# Fitting a helical minibinder to an ArsR-type protein

The starting design is a 67-residue minibinder that rests its second, third and fourth helices against its target, an HTH arsR-type domain-containing protein from Actinomycetes. Every structure and outcome here is computed, and none has been measured.

Target sequence: MFATHRTSNLVRVRHQDVDPPVDQLRLTEVMAALSDPLRVGLVRLLADGVERNFGEFDAPVAKSTLSHHLRTLRAAGVTSSRNEGTRCFIRLRRDDLAARFPDLLDAVLASAVDDAVGDHVRLRSGEPGQCDPPG

Starting binder: RDRIYARMRQFGVPPEDYEDVYRVAERWRARGPGMAAFYDAFLGDDLEVARAFTQLLYSFVRRAKAR

A model of the two together, with the target as the first chain:
Amino acid sequence: MFATHRTSNLVRVRHQDVDPPVDQLRLTEVMAALSDPLRVGLVRLLADGVERNFGEFDAPVAKSTLSHHLRTLRAAGVTSSRNEGTRCFIRLRRDDLAARFPDLLDAVLASAVDDAVGDHVRLRSGEPGQCDPPG
Amino acid sequence: RDRIYARMRQFGVPPEDYEDVYRVAERWRARGPGMAAFYDAFLGDDLEVARAFTQLLYSFVRRAKAR
């Protein structure tokens, strides 16, 4: 077995439980976070500005996979998360992204709607969900 | 056009998808001055940005084809 897992979860693990400051957001990390149809679907559901808990998201993947995608979005600074007891609430950092990277998120969202990217991610009833912090 | 296709080749976009990726890139470029600046960075010397932007654009072409 080759030790070629450079894309392992270790790349962002040290900071996975913090929201990056807005002036530390990196364009390439934001672009990479948006380069997955499931993550685009999650962002589409957060685009109305409503804070959502983890349990509201319904996608055809295991819960651990969904949690990984949300951690990827958080680590890149696309979303922020807060815990309230055992509940995890996620919101889109739309104003921060617009300030640092004008037009980018809007272009992604508009094309996602036009091309049906992320339609497999839906909201279920507002059942509270457990935050899955990586650390 | 020629530079855009060179980026696509450089970062692993299949040649049969070049035209579709080009059309997405031009649609995005037209959305506003922020996207135009990212488009210019896509064609510039910053290979990390060029790679990331190419992969982002291609992710939309792949999903559209799957439909």

Binder helix 4 runs along the target from R26 to V40 and also reaches V117. Helix 2 lies against the target stretch from A107 to D115, while helix 3 meets the target around D103 and L104. Each mutant makes one edit to the baseline, the best binder so far.

## Where helices 2 and 4 meet the target

Q: Binder W28 packs against target A107, V108 and S111 and hydrogen-bonds to S111. What does W to F at position 28 do?

A: Predicted affinity holds about level, and the baseline stays. Phenylalanine keeps the packing without the hydrogen bond, and binder M35 loses its backbone hydrogen bond to target D103. An aromatic ring seems to be enough here.

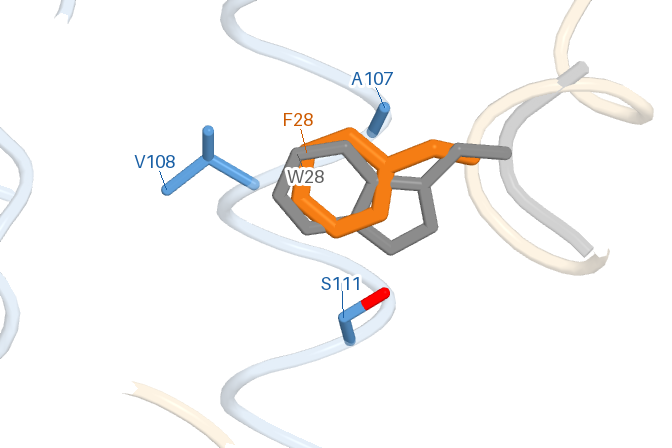
W to F at position 28 beside target A107, V108 and S111, with the old side chain gray, the new one orange and target residues blue. Throughout, dashed lines are the polar contacts of just the one model drawn; the text goes by what most predictions agree on, which may be fewer bonds.

Q: Binder R63 lies against target P37 and V117. What comes of R to A at position 63?

A: Predicted affinity rises sharply, and this mutant becomes the baseline. Alanine touches the same residues. Both are nonpolar, so a methyl group probably suits them better than a long, charged chain.

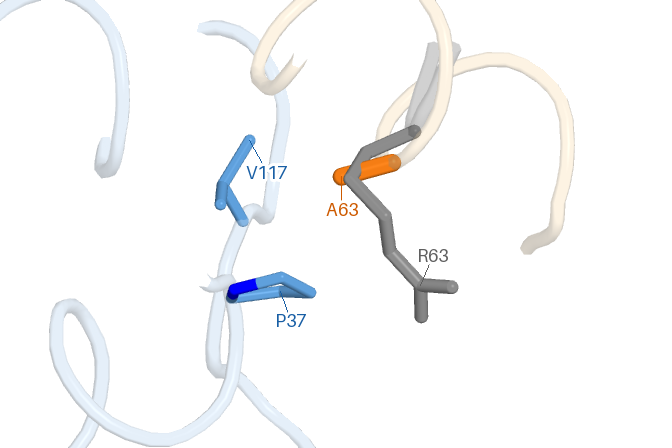
R to A at position 63, with target P37 and V117.

Q: With binder A63 now against target P37 and V117, how does A to L at position 63 fare?

A: It is far inferior by the score, so alanine stays. Leucine meets the same partners. Since both leucine and arginine trail alanine, the likely issue is size more than charge.

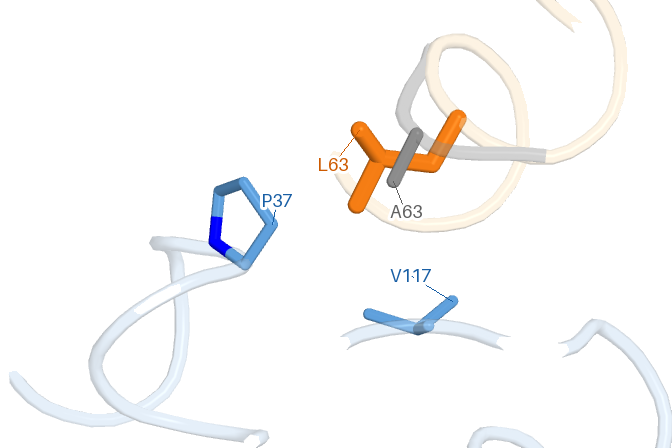
A to L at position 63, with target P37 and V117.

Q: Binder R31, in helix 2, rests on target A107. What about R to L at position 31?

A: The edit is computed to be about neutral and is not kept. Leucine also rests on A107, which suggests this contact needs no positive charge.

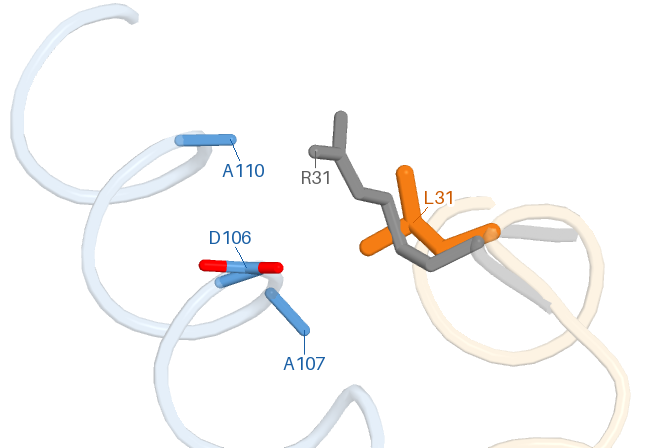
R to L at position 31, near target D106, A107 and A110.

## Along helix 4

Q: Binder L56 sits against target M31, L34 and S35. What follows from L to K at position 56?

A: The edit is predicted to destabilize the complex severely, and leucine stays. The mutant cannot be placed reliably on the target, so its contacts are unknown. Burying a charge against methionine and leucine is a plausible cause.

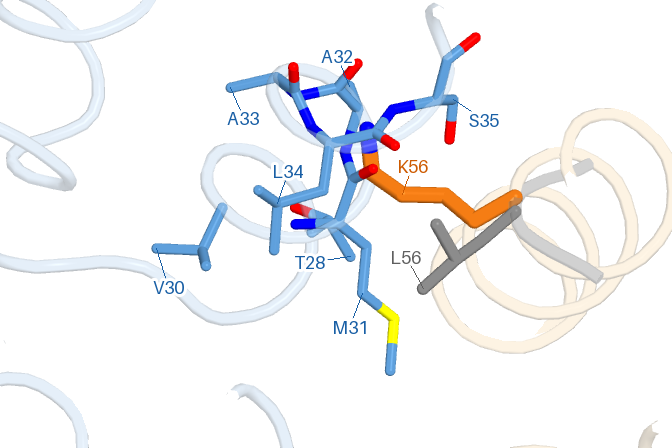
L to K at position 56, laid onto the baseline's pose, with target residues including M31, L34 and S35.

Q: In the baseline, binder E48 only grazes target T28. Does E to L at position 48 matter?

A: Hardly, by the score, and the baseline stands. Leucine grazes T28 too, while binder R67 picks up target A116. Position 48 may be too peripheral for a hydrophobic side chain to add much.

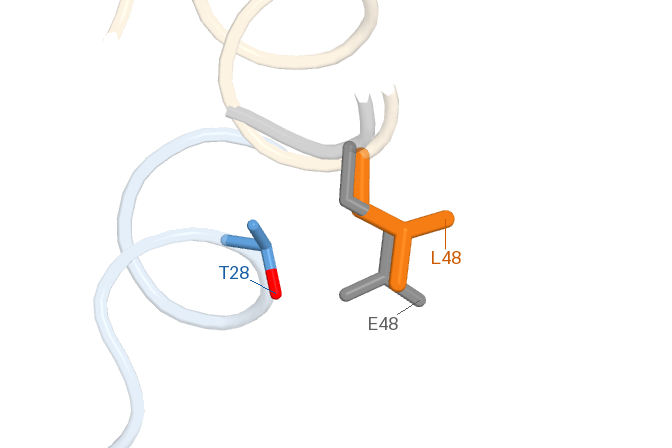
E to L at position 48, with target T28.

Q: Binder A64 touches target D115. What is the effect of A to I at position 64?

A: Predicted affinity barely moves, so alanine remains. Isoleucine still touches only D115, a charged partner that probably offers little to extra hydrocarbon.

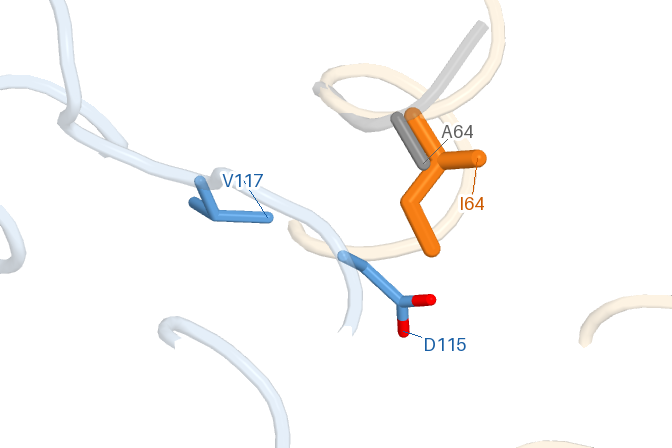
A to I at position 64, with target D115 and V117.

## Around target D103, A107 and M31

Q: Binder M35, in helix 3, packs against target D103, L104 and A107, and its backbone hydrogen-bonds to D103. What happens with M to E at position 35?

A: The edit is expected to hurt and is dropped. Glutamate finds no lasting contact. Binder G34 loses its backbone hydrogen bond to D103, binder F38 leaves target L27, and binder R31 shifts from target A107 to A110, although binder P33 now touches D103. The new acid probably both gives up nonpolar packing and repels D103.

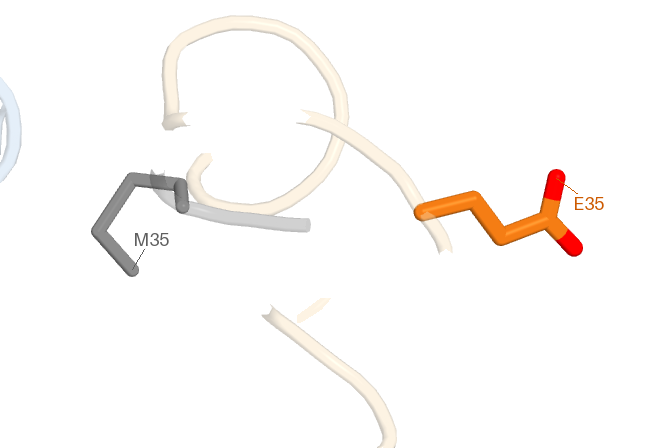
M to E at position 35, with the old binder laid onto the new pose.

Q: Binder F53, in helix 4, leans on target M31. How does F to I at position 53 compare?

A: The two are about even by the score, and phenylalanine stays. Isoleucine keeps the M31 contact, so a smaller hydrophobe appears adequate. Elsewhere, binder R31 and R67 gain target A110 and A116 respectively, binder F38 loses target L27 and F101, and binder M35 loses its hydrogen bond to target D103.

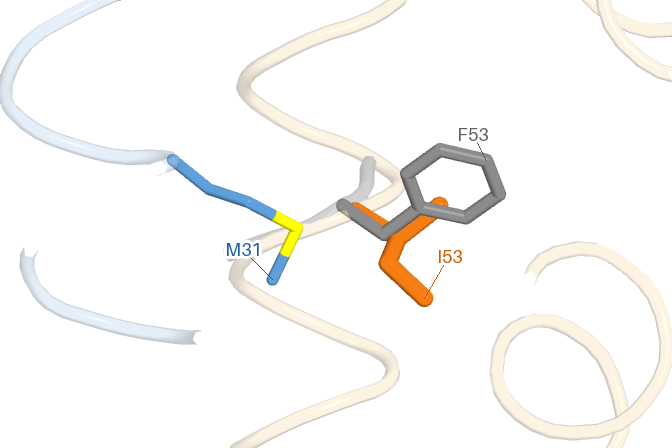
F to I at position 53, with target M31.

Q: Binder R31 rests on target A107. What does R to N at position 31 bring?

A: No real change in predicted affinity, so the baseline holds. Asparagine packs against A107 and hydrogen-bonds to its backbone. Binder R27 gains a hydrogen bond to target S111, while binder M35 loses its bond to target D103. The new bonds may do little more than replace bonds to water.

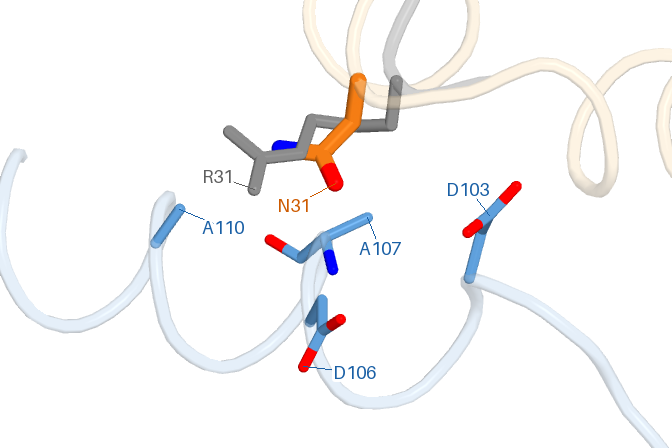
R to N at position 31, with target D103, D106, A107 and A110.

Q: Binder A52, in helix 4, contacts target T28 and M31. What results from A to L at position 52?

A: The edit is expected neither to help nor to hurt, and is set aside. Leucine keeps both partners. Binder E48 settles onto T28 and binder M35 loses its hydrogen bond to target D103, changes that may offset each other.

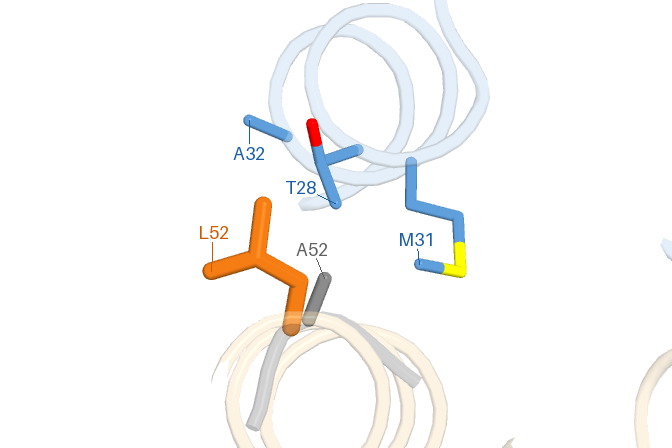
A to L at position 52, with target T28, M31 and A32.

## Helix 2 and the loop that follows

Q: Binder V24 only brushes target S111. What does V to I at position 24 change?

A: The complex is predicted to be about as stable, so valine stays. Isoleucine brushes target S111 and D115, perhaps too lightly to matter. Binder R31 also gains target D106, and binder R67 gains target A116.

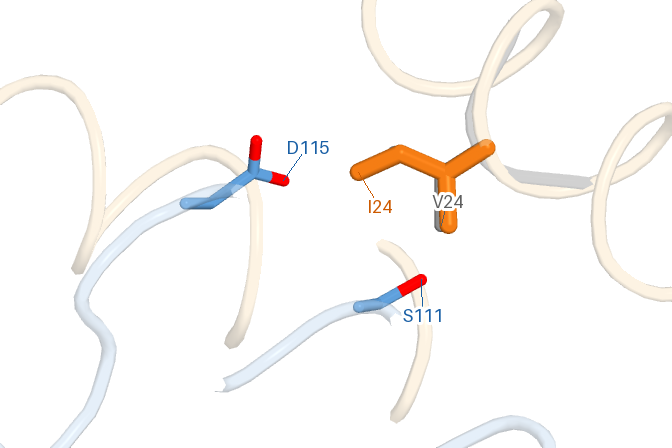
V to I at position 24, with target S111 and D115.

Q: Binder W28 covers target A107, V108 and S111, with a hydrogen bond to S111. How does W to V at position 28 turn out?

A: Predicted affinity falls steeply, and tryptophan stays. Valine scarcely reaches A107 and S111 and misses V108. Binder M35 loses its hydrogen bond to target D103, while binder R67 gains target A116. Since phenylalanine is tolerated, the missing ingredient is probably a broad packing surface.

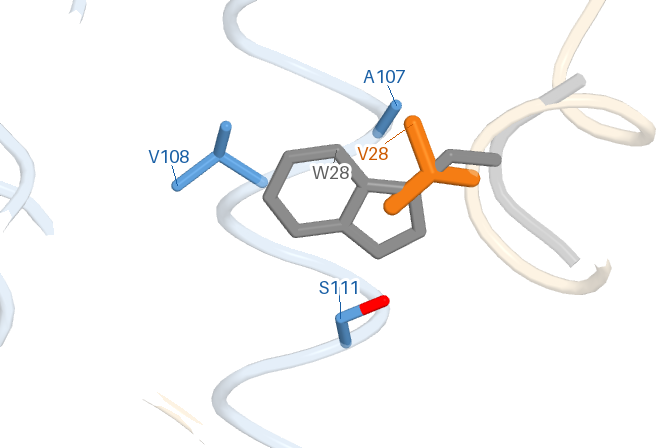
W to V at position 28, with target A107, V108 and S111.

Q: Binder G32, in the loop, lies just within reach of target D103. What about G to D at position 32?

A: This edit is computed to be unfavorable and is not kept. Aspartate presses against D103, bringing like charges together. Binder R31 moves from target A107 to A110, and binder M35 loses its hydrogen bond to D103. Repulsion is the likely cause, though the loop may also need glycine's flexibility.

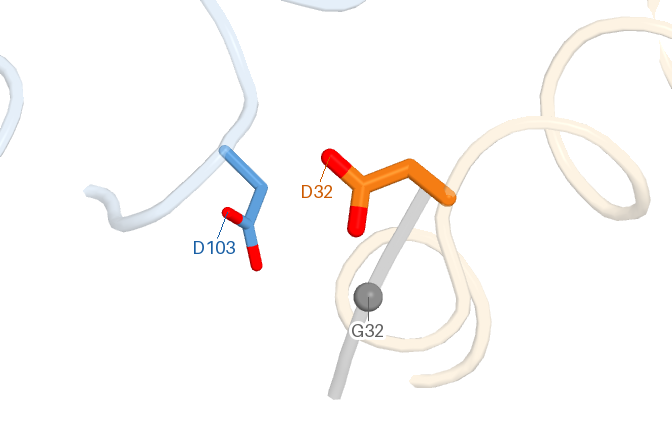
G to D at position 32, with target D103.

Q: Binder V24 has only its glancing contact with target S111. What comes of V to L at position 24?

A: The mutant is superior by the score and becomes the baseline, carrying L24 and A63. Leucine also just skims S111, so the contacts do not explain the gain. It may support helix 2, since it favors helices more than the beta-branched valine and isoleucine do.

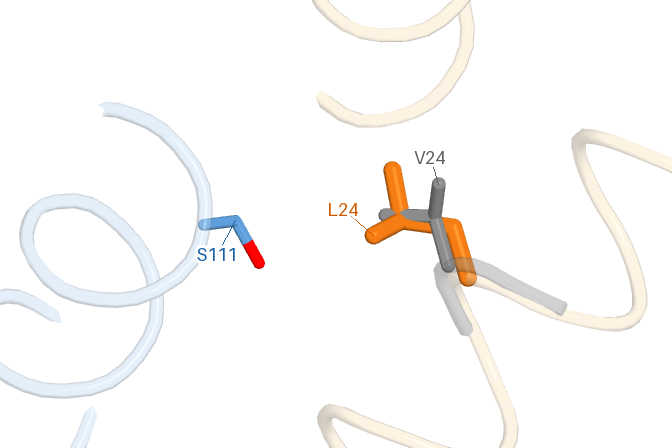
V to L at position 24, with target S111.

## Facing target M31 and D115

Q: Binder A52 still contacts target T28 and M31. With L24 in the binder, what does A to L at position 52 do?

A: This time predicted affinity falls, and alanine stays. Leucine again touches T28 and M31, so the contacts offer no explanation. An edit that is neutral in one baseline need not be neutral in another.

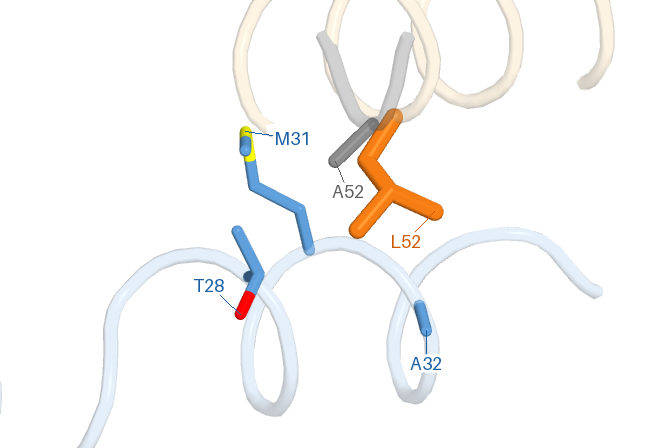
A to L at position 52, beside target T28, M31 and A32.

Q: Binder F38, in helix 3, packs against target L27, F101, P102 and L104. How does F to L at position 38 fare?

A: The edit is predicted to stabilize the complex and joins the baseline. Leucine gives up those partners for target M31. That trade does not by itself explain the result, though a smaller side chain might let the neighboring helices seat more comfortably.

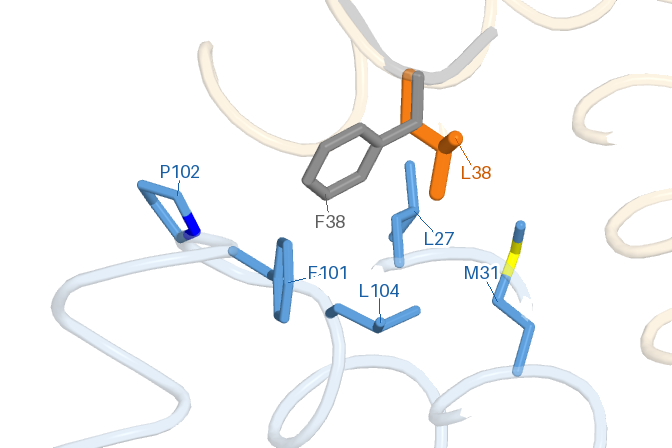
F to L at position 38, with target L27, M31, F101, P102 and L104.

Q: Binder A64 sits against target D115. What happens with A to N at position 64?

A: The mutant is roughly level by the score, and the baseline is unchanged. Asparagine keeps the D115 contact. With isoleucine also neutral, this position looks permissive.

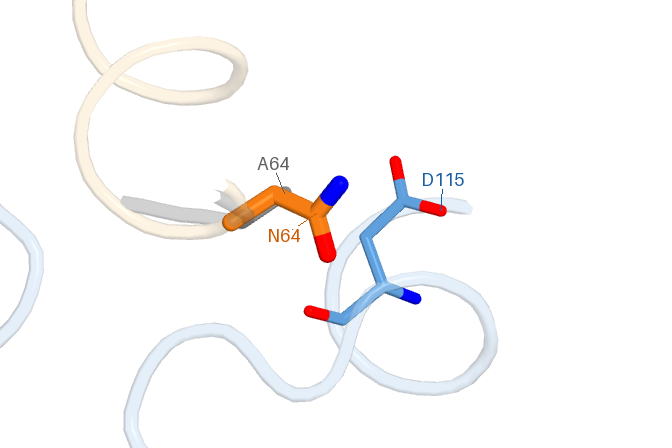
A to N at position 64, with target D115.

## The whole interface

The best design combines R to A at position 63, V to L at position 24 and F to L at position 38. It is far superior to the start by the score, and its interface is predicted with confidence.

Final binder: RDRIYARMRQFGVPPEDYEDVYRLAERWRARGPGMAALYDAFLGDDLEVARAFTQLLYSFVRAAKAR

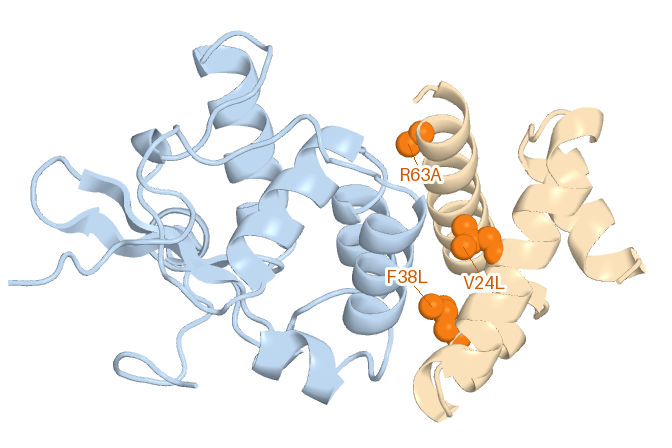
The final complex, with the target pale blue, the binder pale orange and side chains that differ from the start as orange spheres.

Against this target, the predictions favor a hydrophobic face with carefully sized side chains. On the binder, that means an aromatic ring at 28 over target A107, V108 and S111, leucine at 56 against target M31 and L34, and methionine at 35 beside target L104. They prefer a small alanine at 63 against target P37 and V117, and leucine at both 24 and 38.

The final model also packs binder F60 against target V40, V108 and A112, and has salt bridges from binder R27 to target D115 and from binder E48 to target R26. No mutant tests 27 or 60, while binder positions 31, 48, 53 and 64 tolerate the edits tried.

The predictions disfavor lysine at binder position 56, acidic residues at 32 or 35 near target D103, a small side chain at 28 and bulk at 63. Once the binder carries L24, they also disfavor leucine at 52.